# A nanobody against a Deinococcus head-tail adaptor protein

The starting design is a nanobody that sits against strands and loops of its target, a head-tail adaptor protein from Deinococcus. The structures, like the effect of each change, are computed rather than measured. Numbering runs sequentially along each chain, not by an antibody scheme.

Target: MSAHATLRRPEPEVVTLLVRTTTAGRLGEGTATYAPGETVRARVSPITAEQANRAGLSSTVTRLRIRFVPTRPVAVGDRYQLRGRTWEAISVEGRTSYAAALVEARP

Starting design: QVQLQESGGGLVQAGGSLRLSCAASGSISSFYQMGWYRQAPGKQRELVAVIRSSFTYYADSVKGRFTISRDNAKNTVYLQMDSLRPEDTAVYYCNADSGRGTPKVYWGQGTQVTVSS

The predicted pose of the binder on its target:
Amino acid sequence: MSAHATLRRPEPEVVTLLVRTTTAGRLGEGTATYAPGETVRARVSPITAEQANRAGLSSTVTRLRIRFVPTRPVAVGDRYQLRGRTWEAISVEGRTSYAAALVEARP
Amino acid sequence: QVQLQESGGGLVQAGGSLRLSCAASGSISSFYQMGWYRQAPGKQRELVAVIRSSFTYYADSVKGRFTISRDNAKNTVYLQMDSLRPEDTAVYYCNADSGRGTPKVYWGQGTQVTVSS
Repeated sequence: MSAHATLRRPEPEVVTLLVRTTTAGRLGEGTATYAPGETVRARVSPITAEQANRAGLSSTVTRLRIRFVPTRPVAVGDRYQLRGRTWEAISVEGRTSYAAALVEARP
Repeated sequence: QVQLQESGGGLVQAGGSLRLSCAASGSISSFYQMGWYRQAPGKQRELVAVIRSSFTYYADSVKGRFTISRDNAKNTVYLQMDSLRPEDTAVYYCNADSGRGTPKVYWGQGTQVTVSS
């Protein structure tokens, strides 16, 4: 299948689903932190200019679309570890056997 | 301002059970995540469990013994604690986490759980 392999997308990447936890703050205020949770294999692709324009998104922010079989419900605000960086979902699409998230890099 | 009130703590023998409740002054469905944390004297506050929709996550030390749940109609989160051990002795805190944009979390005042040998 060598010729077929040249027509396929890159292999799925390992993505860590982060678990949001809270570190105690001062006087009843806390700071959210993130710990490693489960890993999934995900297909990762950049956002095309057409996709960014349709969504009204700036091209100055690094964004990816990740697609995976979810092990937990997906939500806006979910964070992921991928490619040595932390990413946060700004929109999500989820079904029982399918999830897609549009993510932005975090500092 | 969201207010959280824990209840259900007390003194219990090792091996016993308690159910903690956390009542919220607002809709709990508006938060990204709710959770239970605990703090023993001289220690840092540590995670016990979190819940978001059908997703639950537990610290290893309580997995299989504790169950977090919620009742949206009553704006209440619960922690069922079974097979309690002396090392579970702590003040238990409920929190609510907005998760959106700038992270903001709200804490209750805590409820004491004491497990005797």

The binder's CDR1 and CDR3 gather around the target's Arg20, which forms a salt bridge with the binder's Asp97. CDR2 faces the target's Val19, Arg72, Pro73 and Asp78, while framework residues lie along target residues Thr21, Thr22 and Ala24. Each design below alters the running best, initially the starting design, and is compared with it.

## Around the target's Asp78 and Arg20

Problem: What does tyrosine in place of the binder's Arg52, in CDR2, do?

Solution: It is predicted to impair binding severely, and no reliable pose emerges. Although near the target's like-charged Arg72, Arg52 forms a salt bridge with the target's Asp78 and a hydrogen bond to the backbone of Pro73. Neutral tyrosine cannot supply that salt bridge, which may explain the loss.

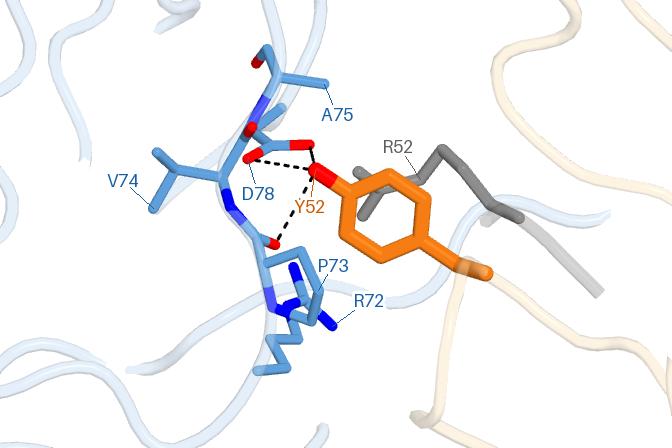
Tyrosine in place of Arg52 near target Arg72, Pro73 and Asp78, with the old side chain gray, the new one orange and target residues blue. Only one of the repeated predictions is pictured each time, with dashes for its possible hydrogen bonds; the discussion ignores those that don't recur across predictions.

Problem: How does the binder fare with aspartate in place of Gln33 (CDR1) and serine in place of Asn95 (CDR3)?

Solution: The modelled interface deteriorates sharply, leaving the placement uncertain. Gln33 hydrogen-bonds to the backbone of the target's Arg20, while Asn95 only grazes the target's Thr22. The shorter aspartate may miss that bond, but either change could be responsible.

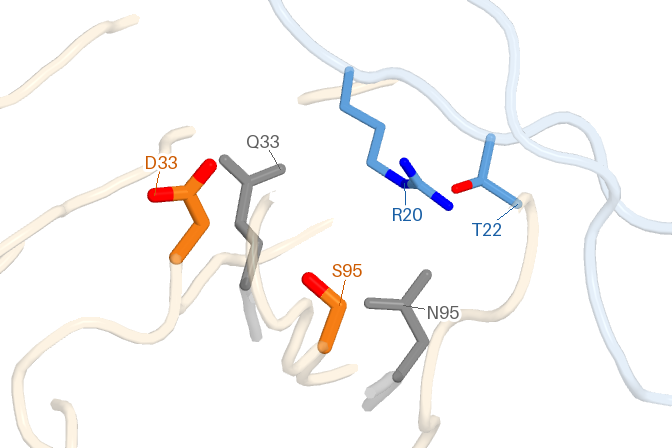
Aspartate in place of Gln33 and serine in place of Asn95, with target Arg20 and Thr22.

Problem: What follows from proline in place of the binder's Tyr32 (CDR1) and tryptophan in place of Arg52?

Solution: The pair is computed to be highly unfavorable, with no dependable pose. Tyr32 rests against the target's Arg20 and Ala75 and hydrogen-bonds to Asp78. Proline lacks its hydroxyl and tryptophan lacks arginine's charge, so both links to that aspartate are probably lost, though their shares cannot be separated.

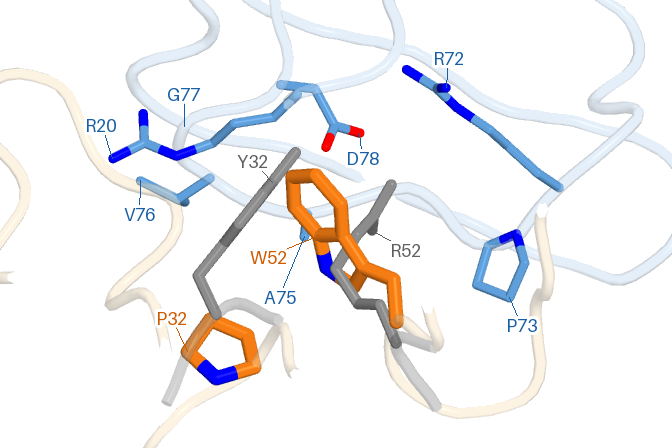
Proline in place of Tyr32 and tryptophan in place of Arg52, laid onto the earlier pose beside target Arg20, Pro73, Ala75 and Asp78.

## CDR3 and the tip of CDR2

Problem: What about histidine in place of the binder's Pro103, in CDR3?

Solution: Predicted binding is essentially unchanged, so proline stays. It only brushes the target's Arg20 and Ala32, whereas histidine packs against Arg20 and hydrogen-bonds to it. The contacts do not explain why this brings no gain.

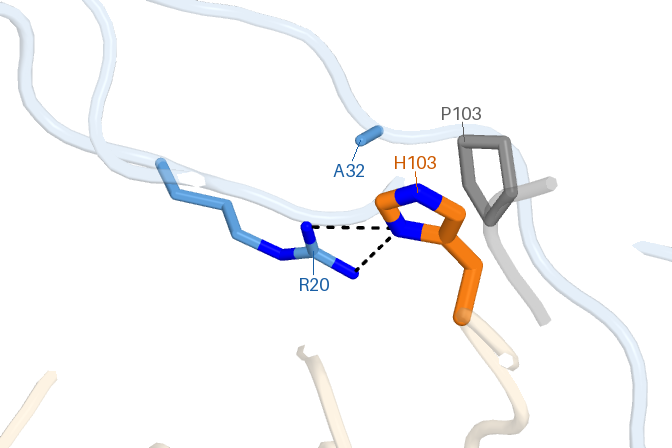
Histidine in place of Pro103, with target Arg20 and Ala32.

Problem: How does the binder respond to tyrosine in place of both Ser54 (CDR2) and Gly99 (CDR3)?

Solution: The modelled interface improves, and this design becomes the running best. Ser54 and Gly99 hardly reach the target's Pro73 and Arg20, respectively. Tyr54 now lies against the target's Arg72 and Pro73, while Tyr99 covers Arg20 and Gly77 and hydrogen-bonds to Glu88. The rings plausibly fill unused space, but this design alone cannot divide the credit.

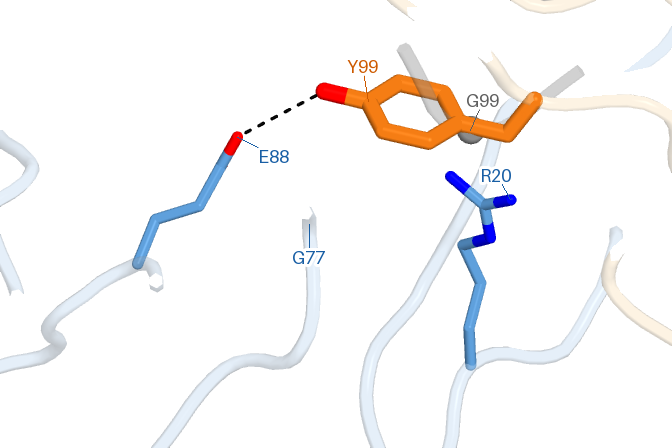
Tyrosine in place of Gly99, with target Arg20, Gly77 and Glu88.

## CDR2 beside the target's Pro73

Problem: With both tyrosines carried forward, what do serine in place of the binder's Arg52 and aspartate in place of Ser53 do?

Solution: They are predicted to impair binding greatly, and the binder has no trustworthy placement. Serine cannot reproduce arginine's salt bridge to the target's Asp78. Aspartate brings negative charge to where Ser53 packs against the target's Pro73, but its own effect is not isolated.

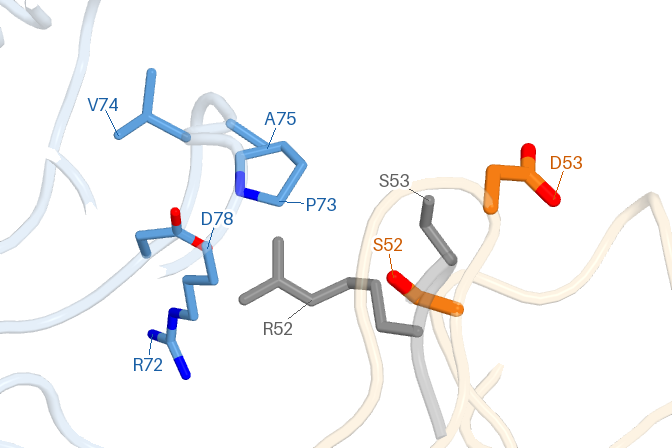
Serine in place of Arg52 and aspartate in place of Ser53, near target Arg72, Pro73 and Asp78.

Problem: What is the effect of glutamine in place of the binder's Arg52?

Solution: It is computed to be strongly unfavorable, with the pose unresolved. Glutamine can donate hydrogen bonds, as arginine does to the backbone of the target's Pro73, but it is shorter and neutral. Polarity alone seems insufficient opposite the target's Asp78.

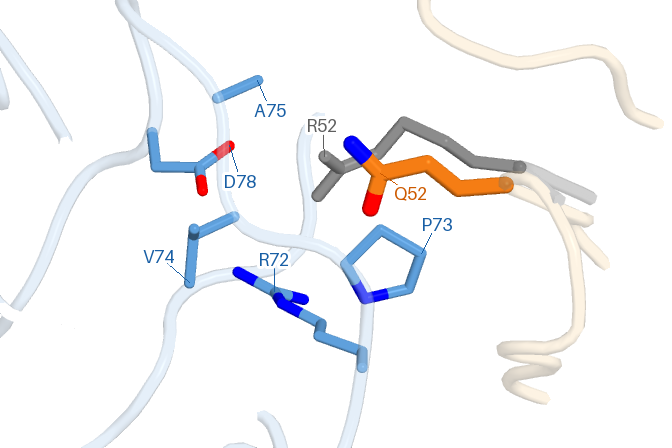
Glutamine in place of Arg52, near target Arg72, Pro73 and Asp78.

## The target strand from Val19 to Thr22

Problem: What happens with tyrosine in place of the binder's Gln33 and aspartate in place of Tyr99?

Solution: The modelled interface deteriorates badly and yields no credible pose. A bulky ring may not fit where Gln33 bonds to the backbone of the target's Arg20. Aspartate gives up Tyr99's broad packing surface and could repel the target's Glu88. Either or both may be at fault.

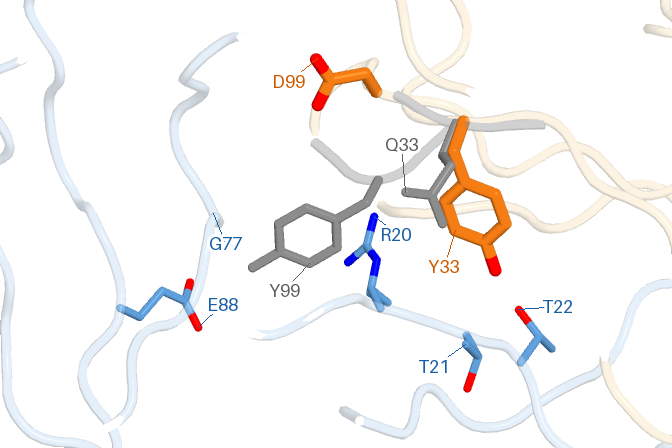
Tyrosine in place of Gln33 and aspartate in place of Tyr99, laid onto the earlier pose with target Arg20, Gly77 and Glu88.

Problem: How does histidine in place of the binder's Tyr57, in CDR2, compare?

Solution: The modelled interface holds about level, and tyrosine is kept. Histidine packs against the target's Val19 as tyrosine does, although the binder's Phe55 loses the contact it has with Val19 in the running best. A smaller flat ring apparently suffices.

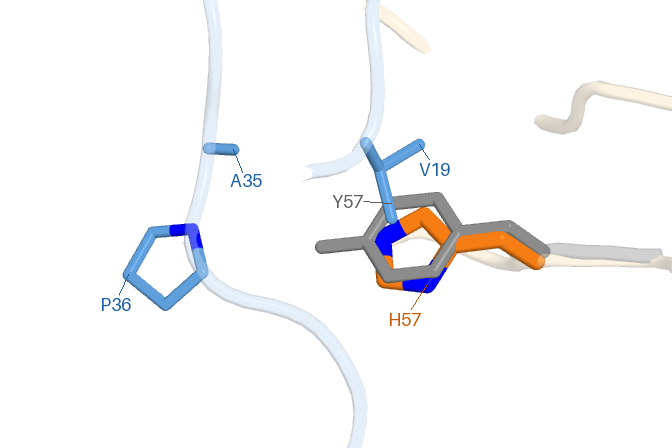
Histidine in place of Tyr57, with target Val19, Ala35 and Pro36.

Problem: What does glycine in place of the binder's Tyr99 do?

Solution: This reversal is predicted to impair binding heavily, with no convincing pose. Glycine has no side chain to cover the target's Arg20 and Gly77 or reach Glu88. Since the binder keeps Tyr54, the result suggests that the earlier gain depends on the side chain at position 99.

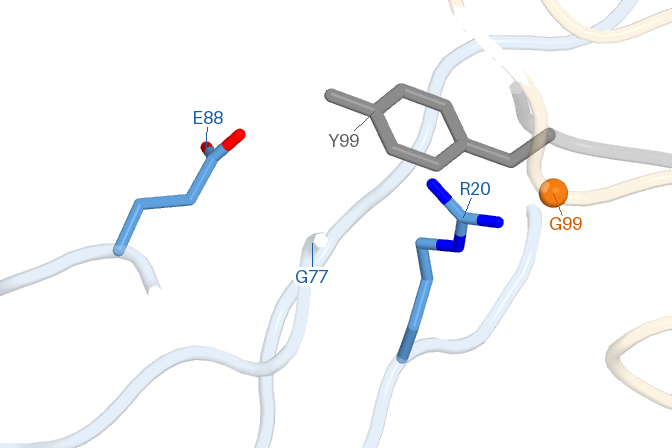
Glycine in place of Tyr99, laid onto the earlier pose with target Arg20, Gly77 and Glu88.

Problem: What comes of phenylalanine in place of the binder's Asn95?

Solution: The change is computed to be very unfavorable, and the placement becomes doubtful. Asn95 scarcely meets the target's Thr22, so lost contacts explain little. The large ring may crowd the interface or disturb the base of CDR3.

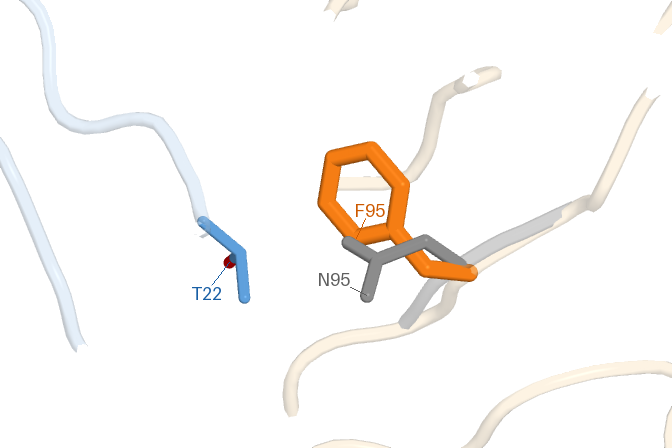
Phenylalanine in place of Asn95, laid onto the earlier pose beside target Thr22.

## The target's Asp78, Val19 and Arg20

Problem: How does the binder fare with methionine in place of Arg52?

Solution: The modelled interface deteriorates steeply, without a settled pose. Methionine is long and flexible, but offers neither a charge for the target's Asp78 nor a donor for the backbone of Pro73. Every replacement tried here lacks positive charge, which points to the salt bridge as important.

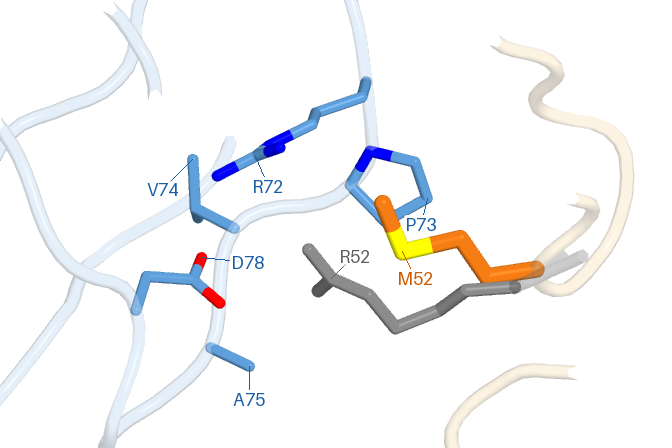
Methionine in place of Arg52, near target Arg72, Pro73 and Asp78.

Problem: What about threonine in place of the binder's Tyr57?

Solution: Threonine is predicted to impair binding drastically, and no pose can be trusted. Tyrosine and histidine both lay a ring against the target's Val19. A short, branched side chain probably cannot cover it in the same way.

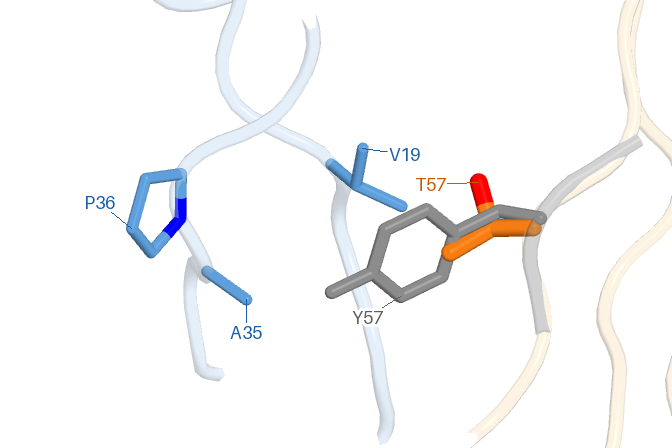
Threonine in place of Tyr57, laid onto the earlier pose with target Val19, Ala35 and Pro36.

Problem: What does glutamate in place of the binder's Gln33 do?

Solution: Despite its similar shape, it is computed to be highly unfavorable, with no firm placement. Glutamate trades the neutral amide for a charged group that cannot normally donate a hydrogen bond. The link to the backbone of the target's Arg20 may need that donor, which would also fit the aspartate result.

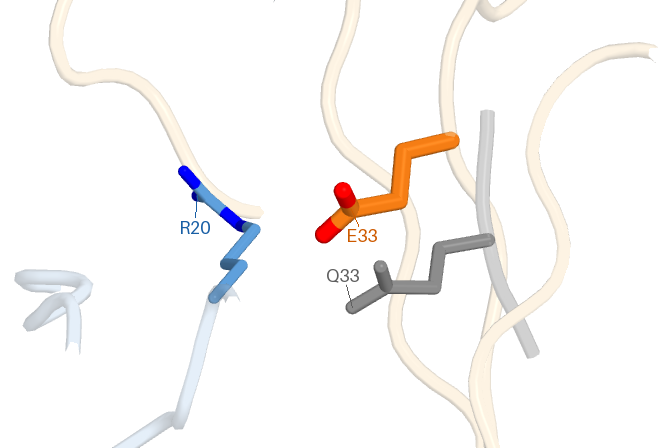
Glutamate in place of Gln33, with target Arg20.

## The rings facing the target's Arg72 and Pro73

Problem: What is the effect of tyrosine in place of the binder's Phe55, in CDR2?

Solution: The modelled interface deteriorates greatly, leaving the pose in doubt. Phe55 packs against the target's Val19 and Arg72. The added hydroxyl might lack room or a partner at the ring's tip, though the contacts do not establish this.

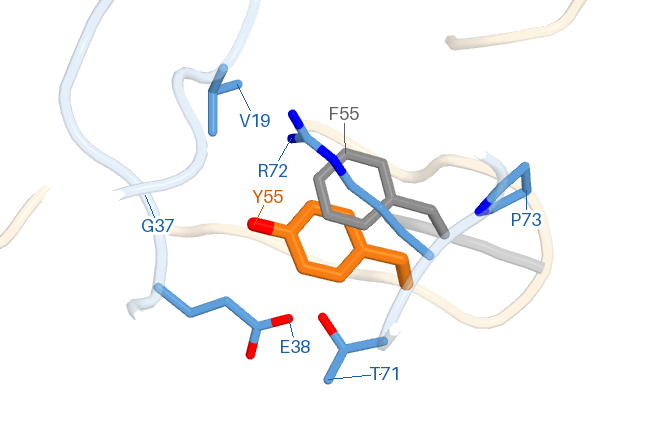
Tyrosine in place of Phe55, with target Val19, Arg72 and Pro73.

Problem: How does methionine in place of the binder's Tyr54 compare?

Solution: It is predicted to impair binding severely, again without a reliable pose. Tyr54 presents a flat face to the target's Arg72 and Pro73. Arginine and proline both pair well with aromatic rings, and flexible methionine may be a poor substitute.

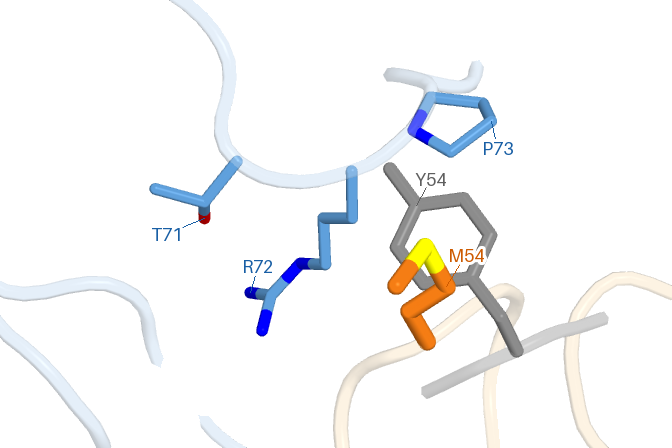
Methionine in place of Tyr54, with target Thr71, Arg72 and Pro73.

Problem: What follows from tryptophan in place of the binder's Phe55?

Solution: The change is computed to be favorable and joins the running best. Tryptophan keeps the contacts with the target's Val19 and Arg72 and extends to Pro73, although the binder's Ser53 loses its packing there. A broader ring, without tyrosine's projecting hydroxyl, seems to suit this patch.

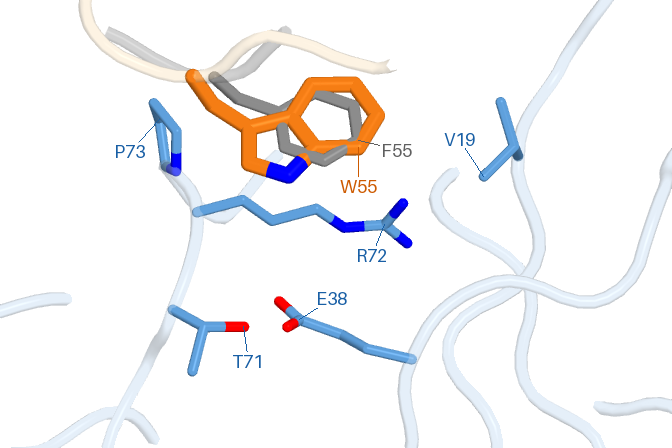
Tryptophan in place of Phe55, with target Val19, Arg72 and Pro73.

## CDR3 over the target's Arg20

Problem: With Trp55 carried forward, what does leucine in place of the binder's Tyr99 do?

Solution: Leucine is predicted to improve binding and is kept. It still packs against the target's Arg20 but gives up the contact with Gly77 and the hydrogen bond to Glu88, so its own contacts do not explain the gain. In this design the binder's Arg100 forms a salt bridge with Glu88, which may compensate. Alongside the glycine and aspartate results, this suggests that nonpolar bulk is what position 99 needs.

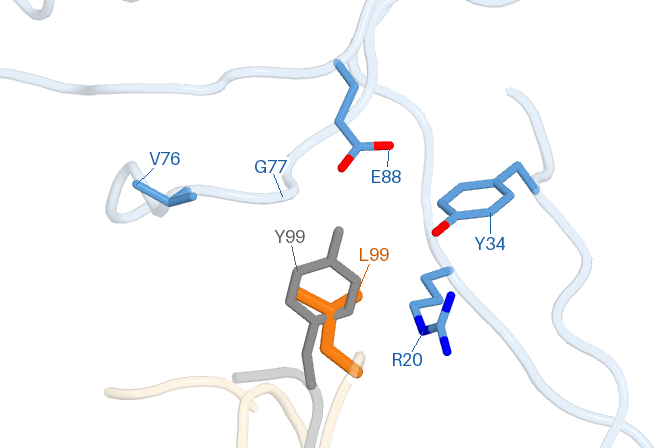
Leucine in place of Tyr99, with target Arg20, Gly77 and Glu88.

## What the target wants from a binder

The best design overall differs from the start by Tyr54, Trp55 and Leu99. It is predicted to bind far better than the starting design, with moderate confidence in the modelled interface.

Final design: QVQLQESGGGLVQAGGSLRLSCAASGSISSFYQMGWYRQAPGKQRELVAVIRSYWTYYADSVKGRFTISRDNAKNTVYLQMDSLRPEDTAVYYCNADSLRGTPKVYWGQGTQVTVSS

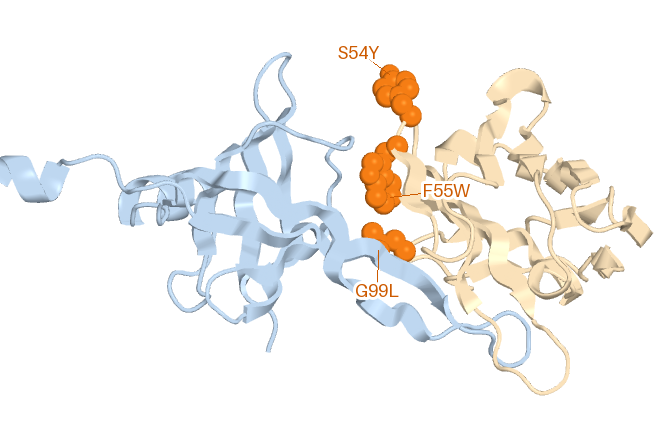
The final complex, with the target pale blue, the binder pale orange and the side chains that differ from the start as orange spheres.

The predictions favor keeping the binder's Arg52 opposite the target's Asp78 and its Gln33 on the backbone of the target's Arg20. They favor rings across CDR2: tyrosine at 54 against the target's Pro73, tryptophan at 55 spanning Val19, Arg72 and Pro73, and tyrosine or histidine at 57 on Val19. At binder position 99, they favor nonpolar bulk over the target's Arg20, with leucine ahead of tyrosine. The binder's Tyr32, Asp97 and framework contacts persist throughout the best designs but are never tested singly.

The predictions argue against uncharged residues at binder position 52, acids at 33, methionine at 54, tyrosine at 55, threonine at 57, phenylalanine at 95 and glycine at 99.